The target is a DUF523 domain-containing protein from Clostridia.

Target sequence: MRIAASACLAGRACRYDGKAKPSVEIARRLAAGEEILLICPECLGGLEIPREPSELTGTGKAVLQGQARVVGRDGADRTAQFLAGAQQALAQLKEAGIKKVYLKSKSPSCGVGKIYDGTFTGTLTAGNGVAAELFLQNGIEAVCIDE

Starting binder sequence: MEEEKEELVEELKKALKKLKKEKKKAKSEEEFKKINKKFLKKAKKKLEKYGGDGSELAKIVLAYMKLYANNRQIDDDFIKEVIKSIRKLFKENQ

Computed backbone of the complex, before any changes:
Amino acid sequence: MRIAASACLAGRACRYDGKAKPSVEIARRLAAGEEILLICPECLGGLEIPREPSELTGTGKAVLQGQARVVGRDGADRTAQFLAGAQQALAQLKEAGIKKVYLKSKSPSCGVGKIYDGTFTGTLTAGNGVAAELFLQNGIEAVCIDE
Amino acid sequence: MEEEKEELVEELKKALKKLKKEKKKAKSEEEFKKINKKFLKKAKKKLEKYGGDGSELAKIVLAYMKLYANNRQIDDDFIKEVIKSIRKLFKENQ
Repeated sequence: MRIAASACLAGRACRYDGKAKPSVEIARRLAAGEEILLICPECLGGLEIPREPSELTGTGKAVLQGQARVVGRDGADRTAQFLAGAQQALAQLKEAGIKKVYLKSKSPSCGVGKIYDGTFTGTLTAGNGVAAELFLQNGIEAVCIDE
Repeated sequence: MEEEKEELVEELKKALKKLKKEKKKAKSEEEFKKINKKFLKKAKKKLEKYGGDGSELAKIVLAYMKLYANNRQIDDDFIKEVIKSIRKLFKENQ
């Protein structure tokens, strides 16, 4: 197994709204016979499906440093679950020797380069999701391949 | 050629709508597996019929439809997303 991907990109209905977001790129690789390790950091952290959407009050880096939080639209603080899920996902990647992961864009866990800004208004800001940032800090290439 | 691809897209859309209806009636994991297997077999046959020289494209489209079919329930938004993506794939390979 040479790569990993966010499970929703491979068709698993694990997103906060109970839906999947299959990726054509993931489908292309599966059609070519590749085995892909599927991860869902939010589910690994114990979050239910469906769940209220979450946004970061800062960047994923700031969350990892204890300087920002993960907050649900319902006001719940989900920082501990996001951190635990990110660490569990990282452990799976390391155990499998994975060096590259395809992630769902804009996700508070998996976004790379752009994430929602914590206002729940559809506004994007620069930064990485919690898991995406943790993977990058651990030498794992993280790439968003959906839209 | 573009007319043939649109006919194929409409055939695949019909198959997805039938899959949606069958999944609503299914009560067991055995029924879900049987419904998915039947759907994918029919989709493969249609893609092979229309996808002559595009056998790699047909494999990609089938794999993509399989990812959607693995969901317990299929709604109209899923069908729209699948069809939009298939049309995009056909454009990219012309």

All structures and changes in binding described here are computational predictions, and none has been checked by measurement.

## Variant 1: N71D

In the starting design, our first reference, binder loop residue N71 grazes target A13 and A20. Replacing it with aspartate makes the design far less likely to bind, by the model. No reliable bound arrangement emerges. Since size hardly changes, the added charge or the lost hydrogen-bond donor may be responsible.

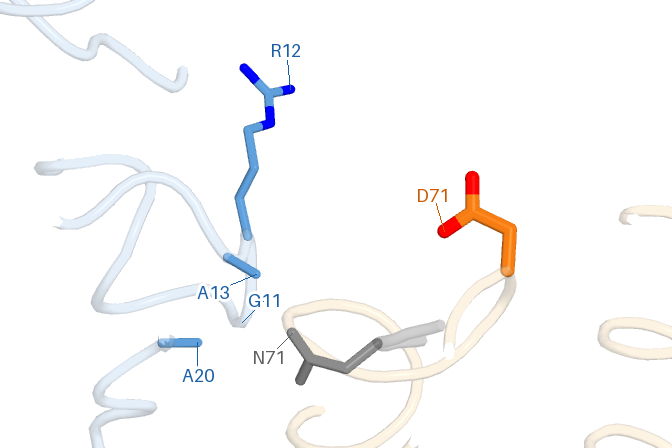
N71D laid onto the reference pose near target G11, R12, A13 and A20, with the old side chain gray, the new one orange and target residues blue. In every panel, a dashed line is a polar contact in that particular model; some don't hold up in repeat predictions, and the text doesn't count them.

## Variant 2: Y68R

Arginine replaces Y68, which rests against target P22 from the binder's third helix. The modelled interaction gets much weaker, and the binder's placement becomes uncertain. Aromatic rings stack well against proline, and a flexible, charged side chain probably cannot reproduce that fit.

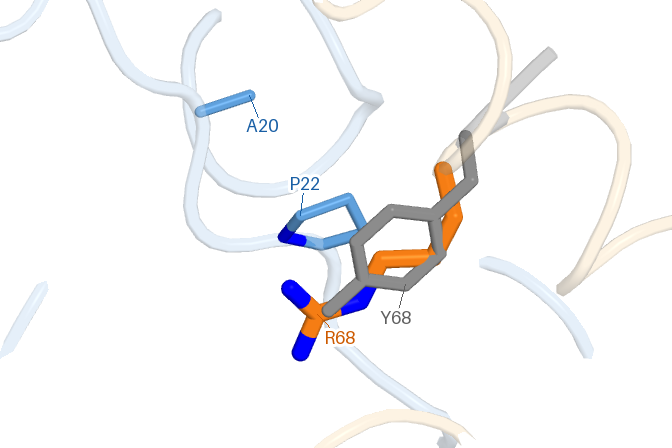
Y68R beside target A20 and P22.

## Variant 3: S85K

On the binder's fourth helix, S85 only just reaches target V24. With lysine here, predicted affinity is higher, and this variant becomes the reference. K85 packs against V24, suggesting that the long hydrocarbon stem of lysine covers a surface that serine largely misses.

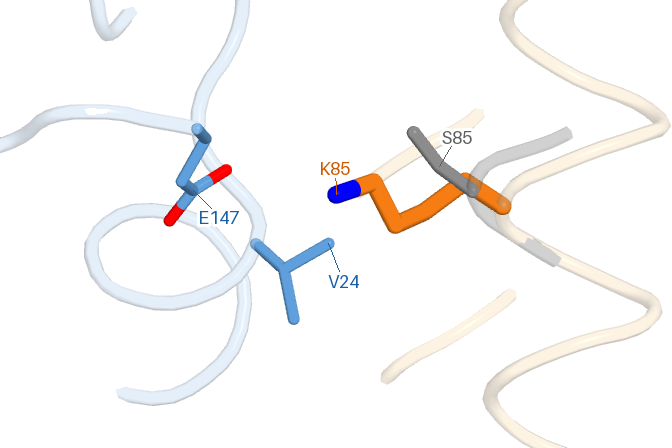
S85K with target V24 and E147.

## Variant 4: L67K

Binder L67, in helix 3, nestles among target A10, P22 and A27. Lysine in its place gives a far poorer predicted binder. The model finds no convincing pose, plausibly because burying a charge among these nonpolar residues is costly.

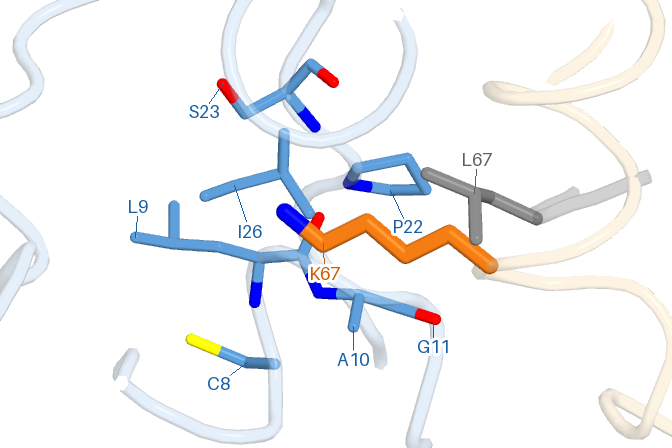
L67K laid onto the reference pose near target L9, A10, P22 and I26.

## Variant 5: N71P

Proline replaces binder loop residue N71, which in this reference brushes target G11, A13 and A20. Predicted affinity is much lower. Only a faint contact with G11 remains. Proline restricts the backbone and, like aspartate, removes the side-chain amide, so both results may reflect a need for asparagine's hydrogen bonding.

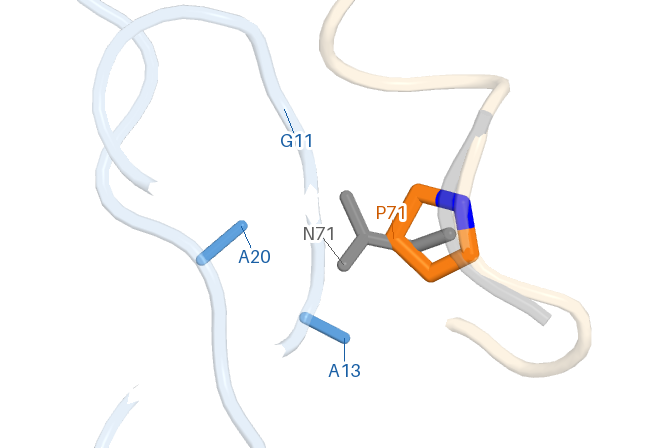
N71P near target G11, A13 and A20.

## Variant 6: L67F

This replacement puts phenylalanine where binder L67 meets target A10, P22 and A27. By the model, binding becomes far less likely. No dependable complex is predicted. Hydrophobicity alone appears insufficient, and the rigid ring may not fit the space that leucine fills.

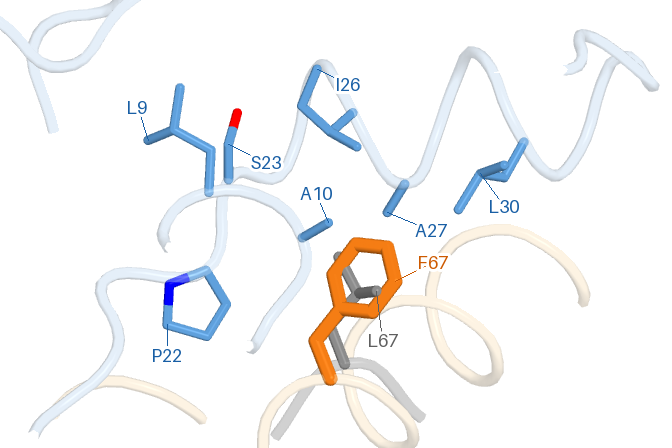
L67F among target A10, P22, A27 and L30.

## Variant 7: L67Y

Tyrosine takes the place of binder L67 against the same target residues, A10, P22 and A27. The result is a much poorer predicted binder, with no trustworthy pose. Together with phenylalanine, it suggests that aromatic bulk is unsuitable here, with or without a hydroxyl.

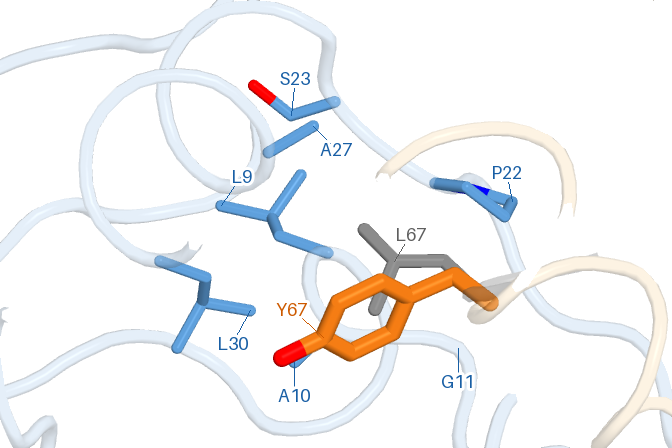
L67Y laid onto the reference pose near target A10, P22, A27 and L30.

## Variant 8: L89F

Binder L89, which lies against target V24 from helix 4, becomes phenylalanine. The modelled interaction gets weaker. F89 still contacts V24, but binder K85 loses its own packing there and gains a hydrogen bond to the backbone of target E147. The larger ring may disturb the fit around V24 by more than the new bond repays.

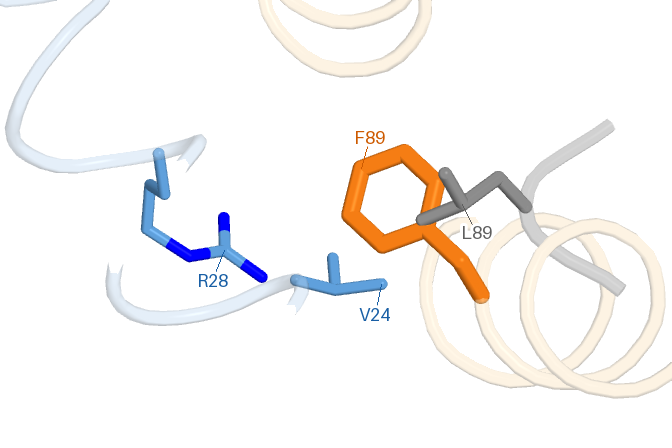
L89F beside target V24 and R28.

## Variant 9: K85N

Asparagine replaces binder K85, another partner of target V24. Predicted affinity is lower, so lysine stays. N85 also packs against V24, so the contacts alone do not explain the difference. Lysine's longer stem, or its positive charge near target E147, could matter.

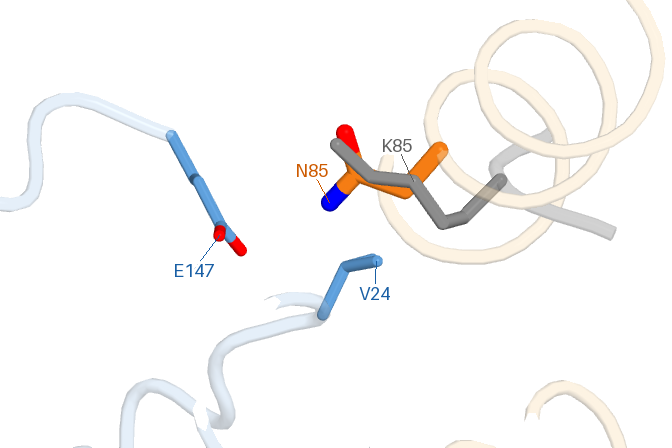
K85N with target V24 and E147.

## Variant 10: E3K

This replacement reverses the charge of E3, in the binder's first helix, which has no persistent contact with the target. Predicted affinity is essentially unchanged, and the reference keeps glutamate. K3 makes no lasting contact either, as expected away from the interface.

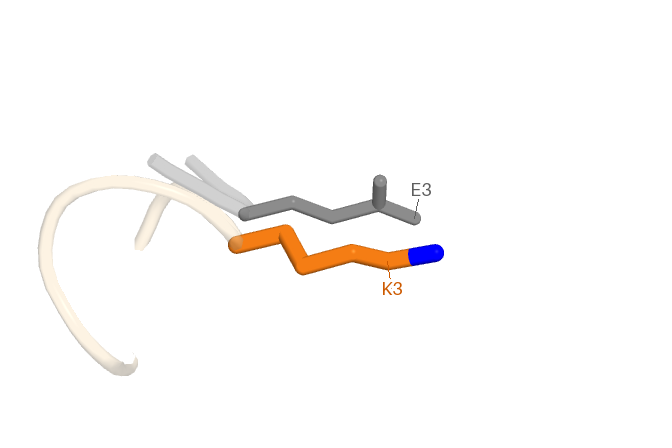
E3K, with no target residue close enough to draw.

## Variant 11: I60V

Binder I60, in helix 3, leans on target R28. Shortening it to valine leaves the modelled interaction about as strong as before, and the replacement is not kept. V60 still meets R28, so isoleucine's extra carbon seems to contribute little.

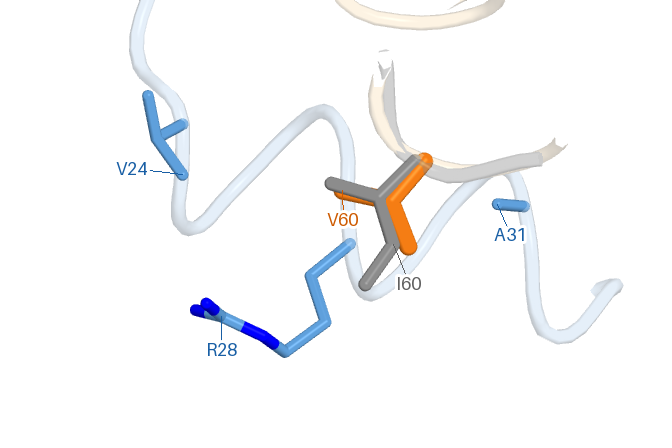
I60V near target V24, R28 and A31.

## Variant 12: F78E

Glutamate replaces binder F78, whose ring lies against target K19 from helix 4. The variant is a better predicted binder and becomes the reference. E78 touches target K19 and A20 only lightly, so packing does not account for the gain. Attraction between its negative charge and the lysine is a plausible reason.

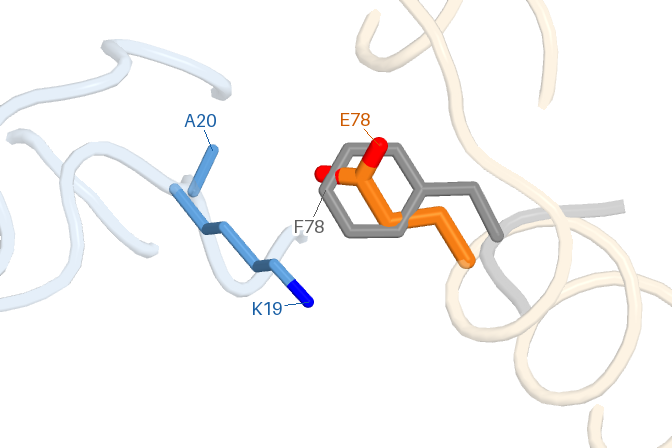
F78E beside target K19 and A20.

## Variant 13: L67K

With E78 now in place, lysine again replaces binder L67 at its contact with target A10, P22 and A27. Predicted affinity is far lower, and the binder cannot be placed with confidence. The nonpolar patch apparently remains a poor home for a charge.

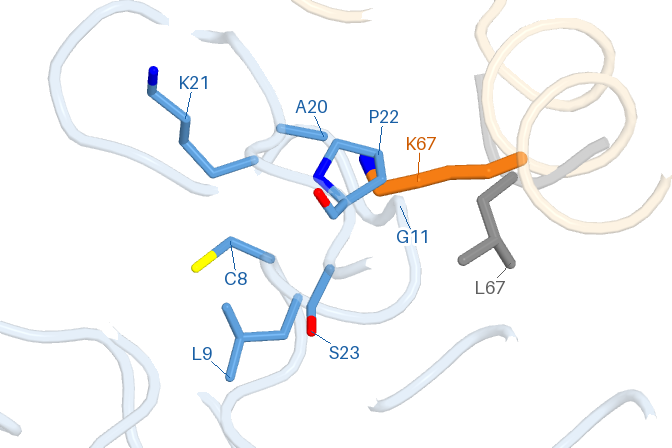
L67K laid onto the reference pose near target L9, G11, P22 and S23.

## Variant 14: L89K

Binder L89, packed against target V24, changes to lysine. This makes the modelled interaction much weaker. K89 still reaches V24, so a lost contact is not the explanation. Given the phenylalanine result too, this position seems to prefer a compact nonpolar side chain, even though lysine suits binder position 85 against the same valine.

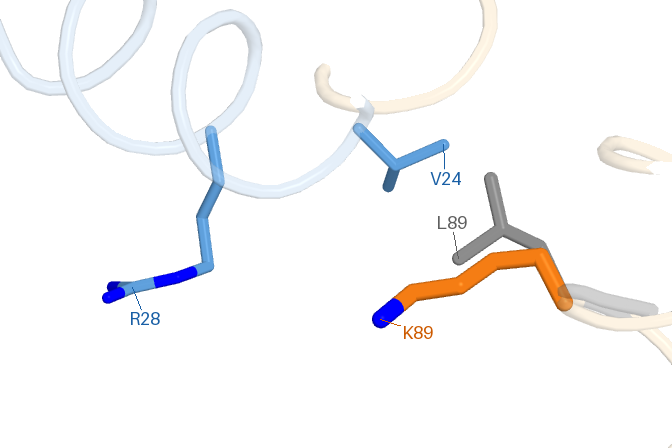
L89K beside target V24 and R28.

## Variant 15: A63V

Valine replaces binder A63, which sits against target A27 from helix 3. The design is more likely to bind, by the model, and becomes the reference. V63 contacts both A27 and A31 of the target, probably filling spare room along that helix.

Contacts shift elsewhere too. Binder N70 now packs against target G11 and hydrogen-bonds to its backbone, while target K19 gains a contact with binder N71 and loses its salt bridge to binder D75. Some of the benefit may come from this wider adjustment.

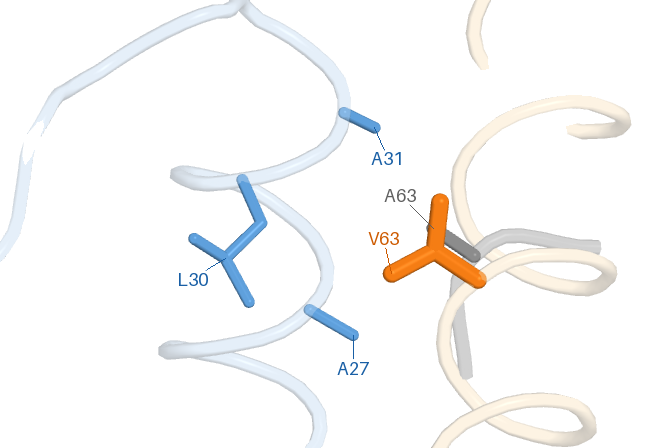
A63V with target A27, L30 and A31.

## What the predictions favor

The best design carries A63V/F78E/S85K. It is a far better predicted binder than the starting design, and its interface is modelled with confidence.

Final binder sequence: MEEEKEELVEELKKALKKLKKEKKKAKSEEEFKKINKKFLKKAKKKLEKYGGDGSELAKIVLVYMKLYANNRQIDDDEIKEVIKKIRKLFKENQ

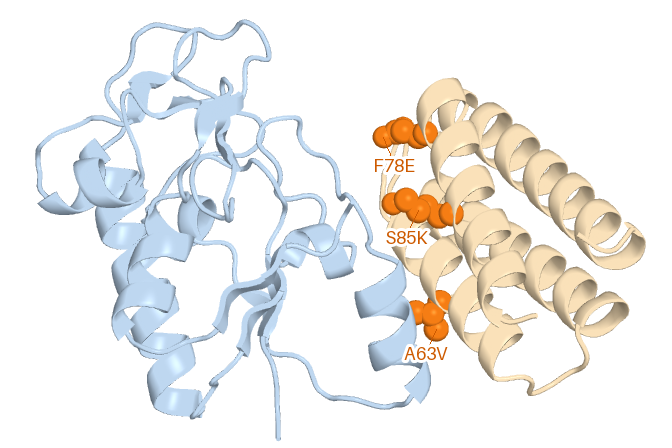
The final complex, with the target pale blue, the binder pale orange and the side chains of A63V/F78E/S85K as orange spheres.

The predictions favor a closely fitted, largely nonpolar face on binder helix 3. L67 sits among target A10, P22, A27 and L30, and Y68 rests on target P22. Valine is preferred to alanine at binder position 63, opposite the small target residues A27 and A31, while isoleucine or valine serves at position 60 against target R28. Binder Y64 spans target P22, S23, V24 and A27, and binder K59 meets target A31, but neither is tested by replacement.

On binder helix 4, the preferred partners for target V24 are leucine at 89 and lysine at 85. The target's loops appear to suit polar partners: in the final model, binder N70 and N71 hydrogen-bond to the backbones of target G11 and A20, respectively, and binder E78 forms a salt bridge with target K19.

The binder replacements to avoid, by these predictions, are lysine, phenylalanine or tyrosine at 67, arginine at 68, aspartate or proline at 71, asparagine in place of lysine at 85, and phenylalanine or especially lysine at 89.